# Side-chain swaps in a minibinder against an ArsR-type protein

The target is an ArsR-type helix-turn-helix domain-containing protein from the Terrabacteria group; the sequence used may be just one domain of it. Its binding site is a largely helical, hydrophobic surface bordered by charged residues. The binder is a 79-residue miniprotein that meets it with two helices.

Target sequence: MYDNDDLTRILAATSDPVRLEIIFLLDHGDKMNVGQISSHFRLSRPAISHHLKVLKDAGVVRSEKSGQEIFYWLNFERVVLALRALADKIERNYLPYKTRE

Starting binder: MSEEEWFEEMKEVLEELLEVAEELEEMPFEISKKLRAKFNRIAIMFLGLPIGDEEGLKKIKKDVEDLKKEIEEVKKENQ

All structures here are modeled, and the effects on binding are estimates that no experiment has tested. Each trial alters the working design, the best binder so far, and swapped residues always belong to the binder.

## Trial 1: Tyrosine in place of Phe46, aspartate in place of Pro50

Phe46, on the second helix, rests against target Leu83, while the loop residue Pro50 has no stable target contact. Together, the swaps are predicted to improve binding, and both are kept. Tyr46 still meets Leu83 and Asp50 finds no partner, so the contacts do not reveal which matters.

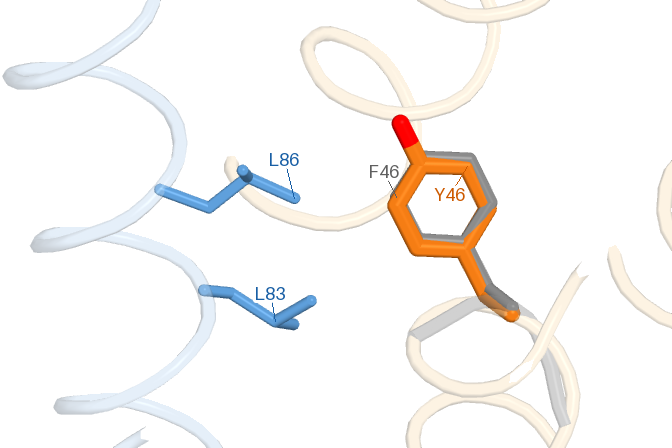
Tyrosine (orange) in place of Phe46 (gray), with target Leu83 and Leu86 (blue). The close-ups each come from a single predicted structure, whose polar contacts are dashed; some don't hold up in repeat predictions, and the text doesn't count them.

## Trial 2: Tryptophan in place of Leu18, glutamine in place of Glu25

On the first helix, Leu18 touches target Leu83 and Arg84; Glu25 touches target Phe76 and forms a salt bridge with Arg84. This pair is predicted to impair binding greatly and is dropped. Trp18 trades Leu83 for target Val80, and neutral Gln25 loses the bridge. Either added bulk or lost charge could be responsible.

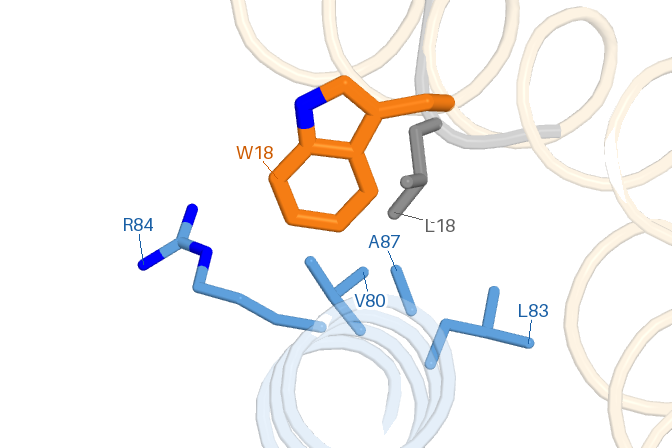
Tryptophan in place of Leu18, with target Val80, Leu83, Arg84 and Ala87.

## Trial 3: Phenylalanine in place of Asn40

Asn40, on the second helix, lies against target Leu74 and Val79 and hydrogen-bonds to the backbone of target Asn75. Phenylalanine is predicted to impair binding, so asparagine stays. The ring reaches target Ile23 and Val60, but binder Arg41 and Ile44 lose touch with Ile23, which suggests crowding.

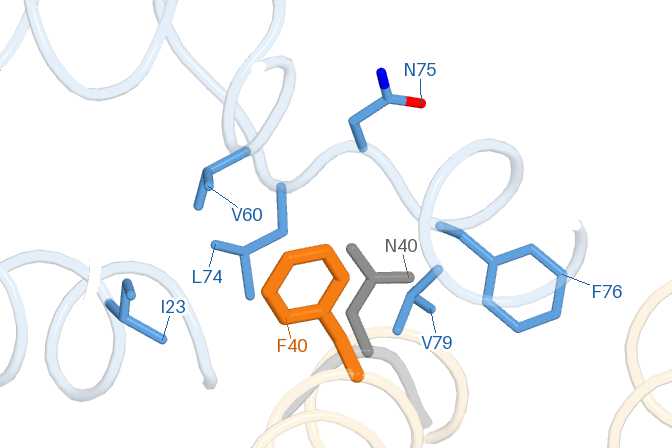
Phenylalanine in place of Asn40, with target Ile23, Val60, Leu74 and Asn75.

## Trial 4: Leucine in place of Lys34, lysine in place of Gly48

Along the second helix, Lys34 contacts target His28 and Gly48 only grazes target Leu11. The combination is predicted to impair binding and is discarded. Leu34 retains His28, while Lys48 reaches target Leu20 and hydrogen-bonds to the backbone of target Thr14. Binder Phe39 and Ala43 lose contact with target Val79, perhaps offsetting those additions.

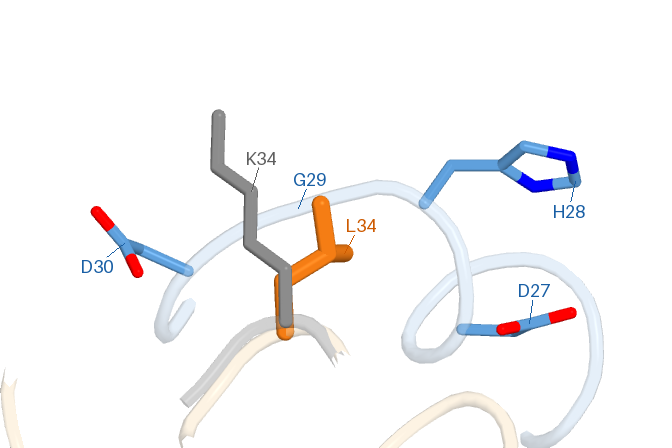
Leucine in place of Lys34, with target Asp27, His28, Gly29 and Asp30.

## Trial 5: Valine in place of Met45

Met45, on the second helix, leans on target Phe24. Valine is predicted to improve binding and joins the working design. The contacts are unchanged; possibly a short hydrophobic side chain gives up less freedom of motion than methionine when it settles on the ring.

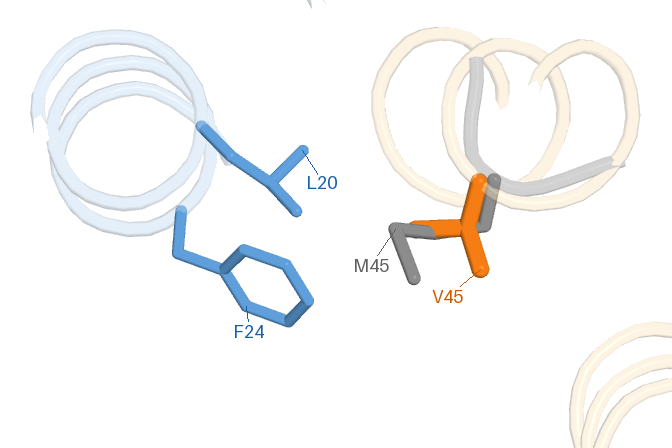
Valine in place of Met45, with target Leu20 and Phe24.

## Trial 6: Alanine in place of Ile51

Ile51 sits in a loop without a lasting target contact. Predicted binding is about the same with alanine, and isoleucine remains. Ala51 does not engage the target either, which probably explains the indifference.

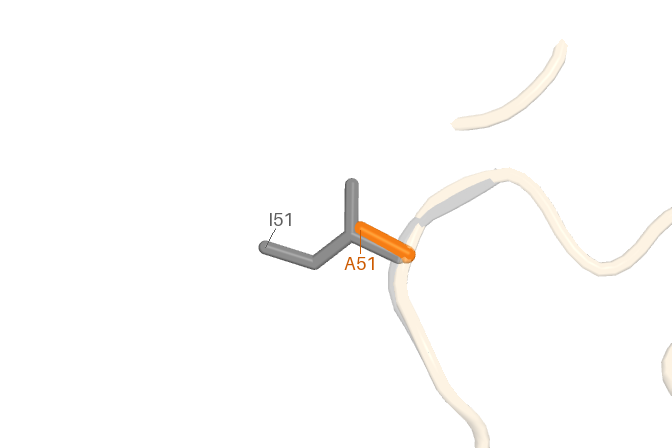
Alanine in place of Ile51, with no target residue near enough to show.

## Trial 7: Serine in place of Leu24

Leu24, on the first helix, lies against target Phe76. The swap is predicted to impair binding and is set aside. Ser24 still reaches Phe76, but a small polar side chain likely covers an aromatic ring less well than leucine does.

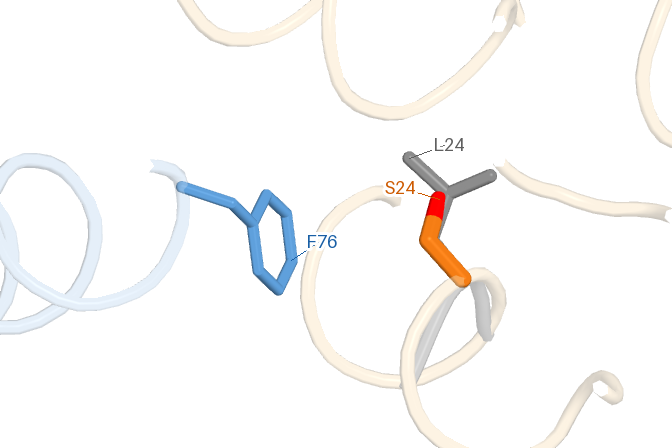
Serine in place of Leu24, with target Phe76.

## Trial 8: Leucine in place of Ala21, alanine in place of Glu22

In the first helix, Ala21 faces target Val80 and Glu22 brushes target Arg84. These swaps are predicted to impair binding severely, and neither is kept. Leu21 extends to target Phe76, which binder Leu24 and Glu25 no longer touch, and Ala22 has no stable partner. Leucine may displace its neighbors, though its effect is not isolated.

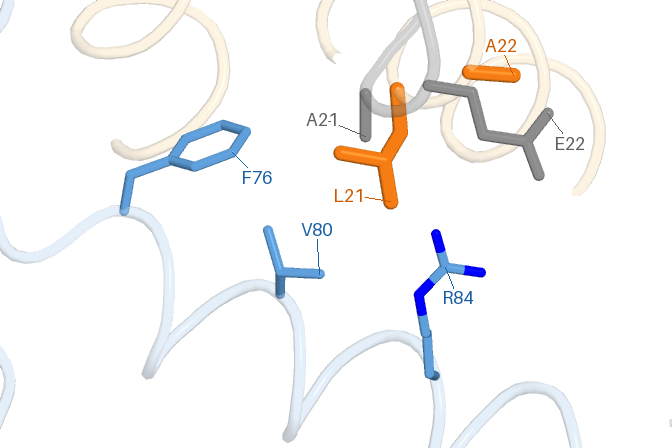
Leucine in place of Ala21 and alanine in place of Glu22, with target Phe76, Val80 and Arg84.

## Trial 9: Phenylalanine in place of Tyr46

In the working design, Tyr46 now touches target Leu83 and Leu86. Removing its hydroxyl leaves predicted binding essentially unchanged, so tyrosine is retained. Phe46 contacts only Leu83, yet either ring seems sufficient. This hints that Asp50 contributed in the first trial, although it is never tested alone.

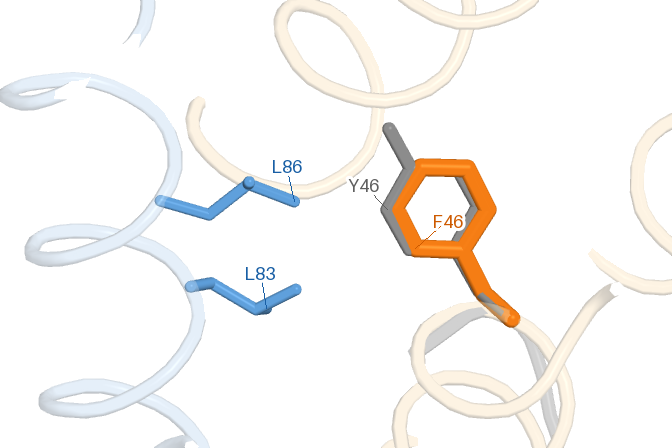
Phenylalanine in place of Tyr46, with target Leu83 and Leu86.

## Trial 10: Tyrosine in place of Asn40

Asn40 still contacts target Leu74, Val79 and the Asn75 backbone. Tyrosine is predicted to impair binding sharply and is rejected. It spreads onto target Ile23 and Phe76 and hydrogen-bonds to the backbone of target Val60. Meanwhile, binder Lys33 loses its salt bridge to target Asp30, and binder Lys38 its backbone hydrogen bond to target Asp27. The ring may wedge the helix out of position.

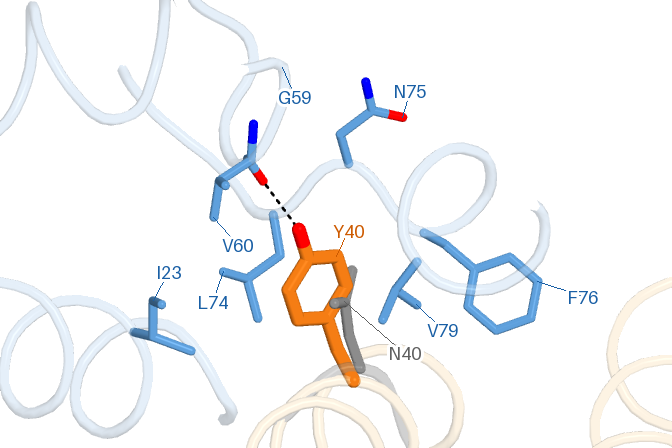
Tyrosine in place of Asn40, with target Ile23, Val60, Leu74 and Phe76.

## Trial 11: Tyrosine in place of Leu47

Leu47, late in the second helix, touches target Leu83. Predicted binding is greatly impaired, and leucine stays. Tyr47 reaches target Leu7, Ile10, Ala82 and Leu86 and hydrogen-bonds to the target backbone, but binder Met10 and Lys11 lose contact with target Ile90. Accommodating a large, polar-tipped ring among hydrophobic residues plausibly costs more than it returns.

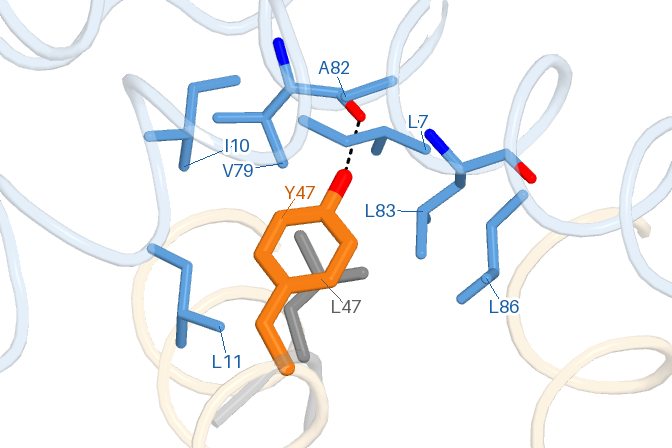
Tyrosine in place of Leu47, with target Leu7, Ile10, Leu83 and Leu86.

## Trial 12: Methionine in place of Ala21

The methyl group of Ala21 sits against target Val80. Methionine is predicted to impair binding strongly and is not adopted. It adds a contact with target Arg84 while binder Leu18 loses its own, suggesting that even a flexible chain is too large here.

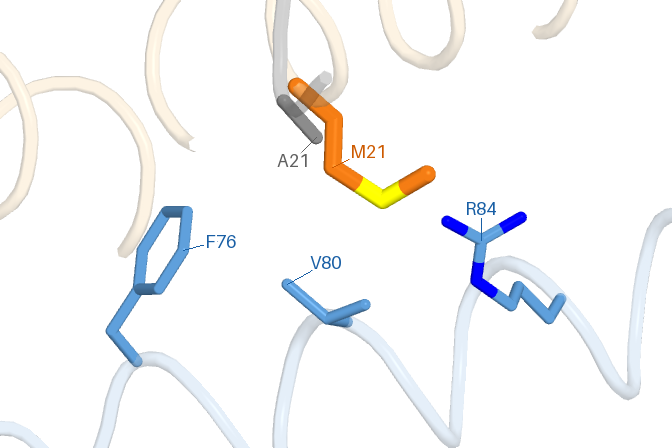
Methionine in place of Ala21, with target Phe76, Val80 and Arg84.

## Trial 13: Asparagine in place of Glu4

Glu4, early in the first helix, forms a salt bridge with target Lys98. Little change in binding is predicted, and glutamate remains. Asn4 has no stable target contact, so this peripheral bridge appears to contribute little.

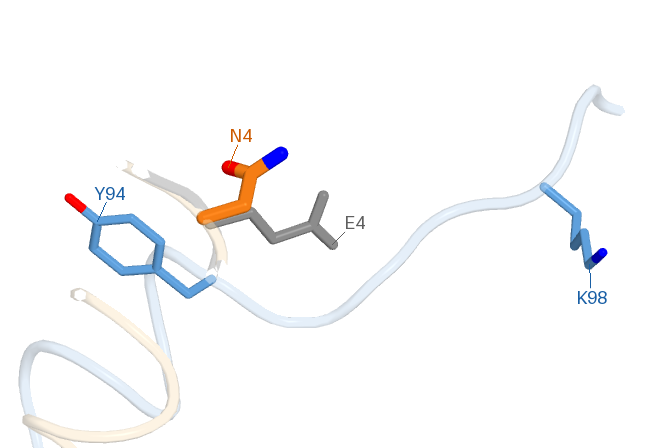
Asparagine in place of Glu4, with target Tyr94 and Lys98.

## Trial 14: Phenylalanine in place of Ala21

Ala21 meets target Val80 one helical turn from binder Glu25. The swap is predicted to impair binding heavily, so alanine is retained. Phe21 reaches target Phe76, while Glu25 loses both that contact and its bridge to target Arg84. As with leucine and methionine, lack of room is the likely cause.

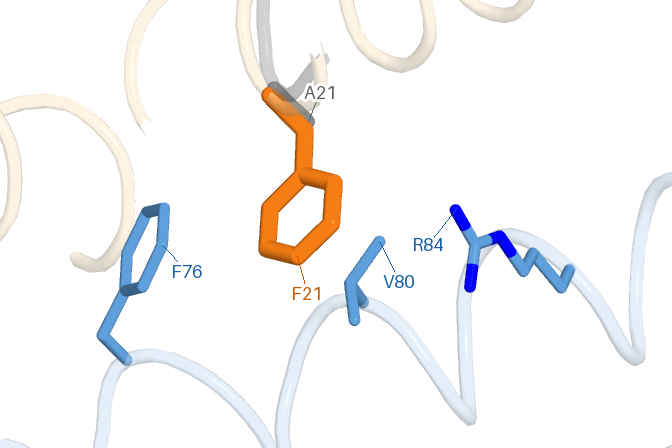
Phenylalanine in place of Ala21, with target Phe76, Val80 and Arg84.

## Trial 15: Serine in place of Asn40

Asn40 touches target Leu74 and Val79 and bonds to the backbone of target Asn75. Serine is predicted to improve binding and is carried forward. It keeps only the Leu74 contact, and binder Ile44 takes over from Phe39 and Ala43 against Val79. Given the results with both aromatic rings, small size seems to matter more here than the hydrogen bond.

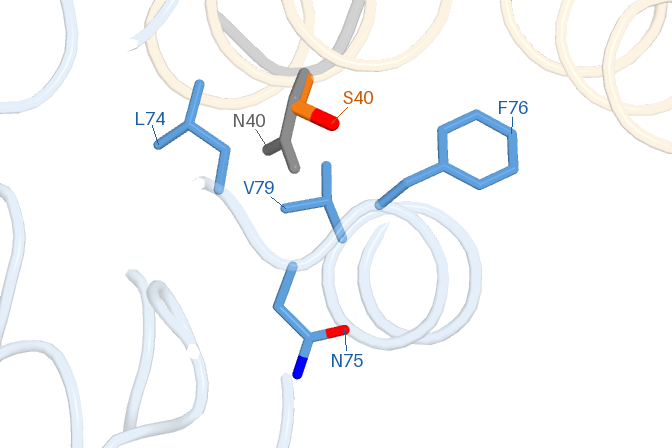
Serine in place of Asn40, with target Leu74, Asn75, Phe76 and Val79.

## Trial 16: Isoleucine in place of Leu18

Leu18 spans target Leu83 and Arg84. With its isomer, predicted binding holds about level, and leucine stays. Ile18 keeps only Leu83, but binder Glu22 gains a salt bridge to Arg84, which may compensate.

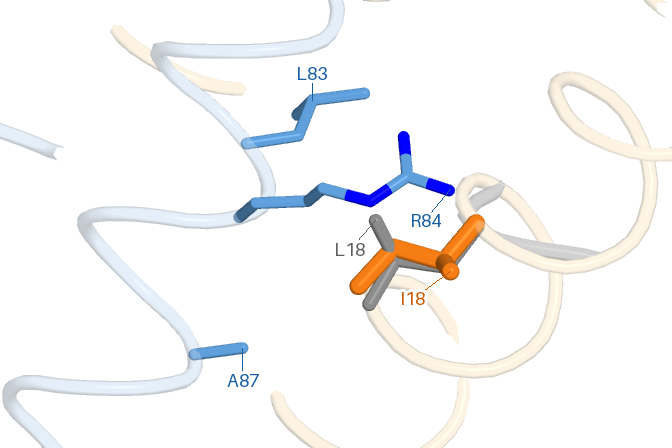
Isoleucine in place of Leu18, with target Leu83, Arg84 and Ala87.

## The final design

The best design comes from trial 15, with serine in place of Asn40, valine in place of Met45, tyrosine in place of Phe46 and aspartate in place of Pro50. Together they are predicted to improve binding greatly over the start, and the interface is modeled with confidence.

Final binder: MSEEEWFEEMKEVLEELLEVAEELEEMPFEISKKLRAKFSRIAIVYLGLDIGDEEGLKKIKKDVEDLKKEIEEVKKENQ

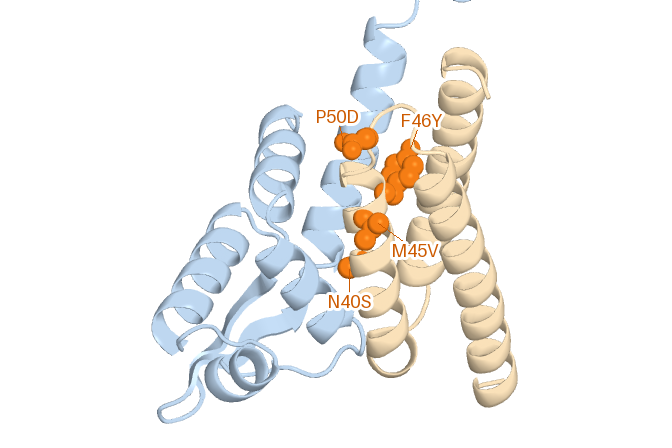
The final complex, with the target pale blue, the binder pale orange and the changed side chains as orange spheres.

## What this target wants from a binder

The predictions favor a hydrophobic core around target Leu83, formed by binder Leu14, Leu17, Leu18, Phe39, Ala43, Tyr46 and Leu47, with isoleucine tolerated at 18 and phenylalanine at 46. Binder Leu24 covers target Phe76, Ile44 meets target Ile23 and Val79, and compact Val45 suits target Phe24. Salt bridges flank this core, from binder Glu25 to target Arg84 and binder Arg41 to target Asp27.

The models also favor small side chains at two apparently tight binder positions: alanine at 21 and serine at 40. They argue against bulk at either, tyrosine at 47 and serine at 24. Several larger side chains gain contacts while their neighbors lose them, so judge a swap by the fit of the whole interface.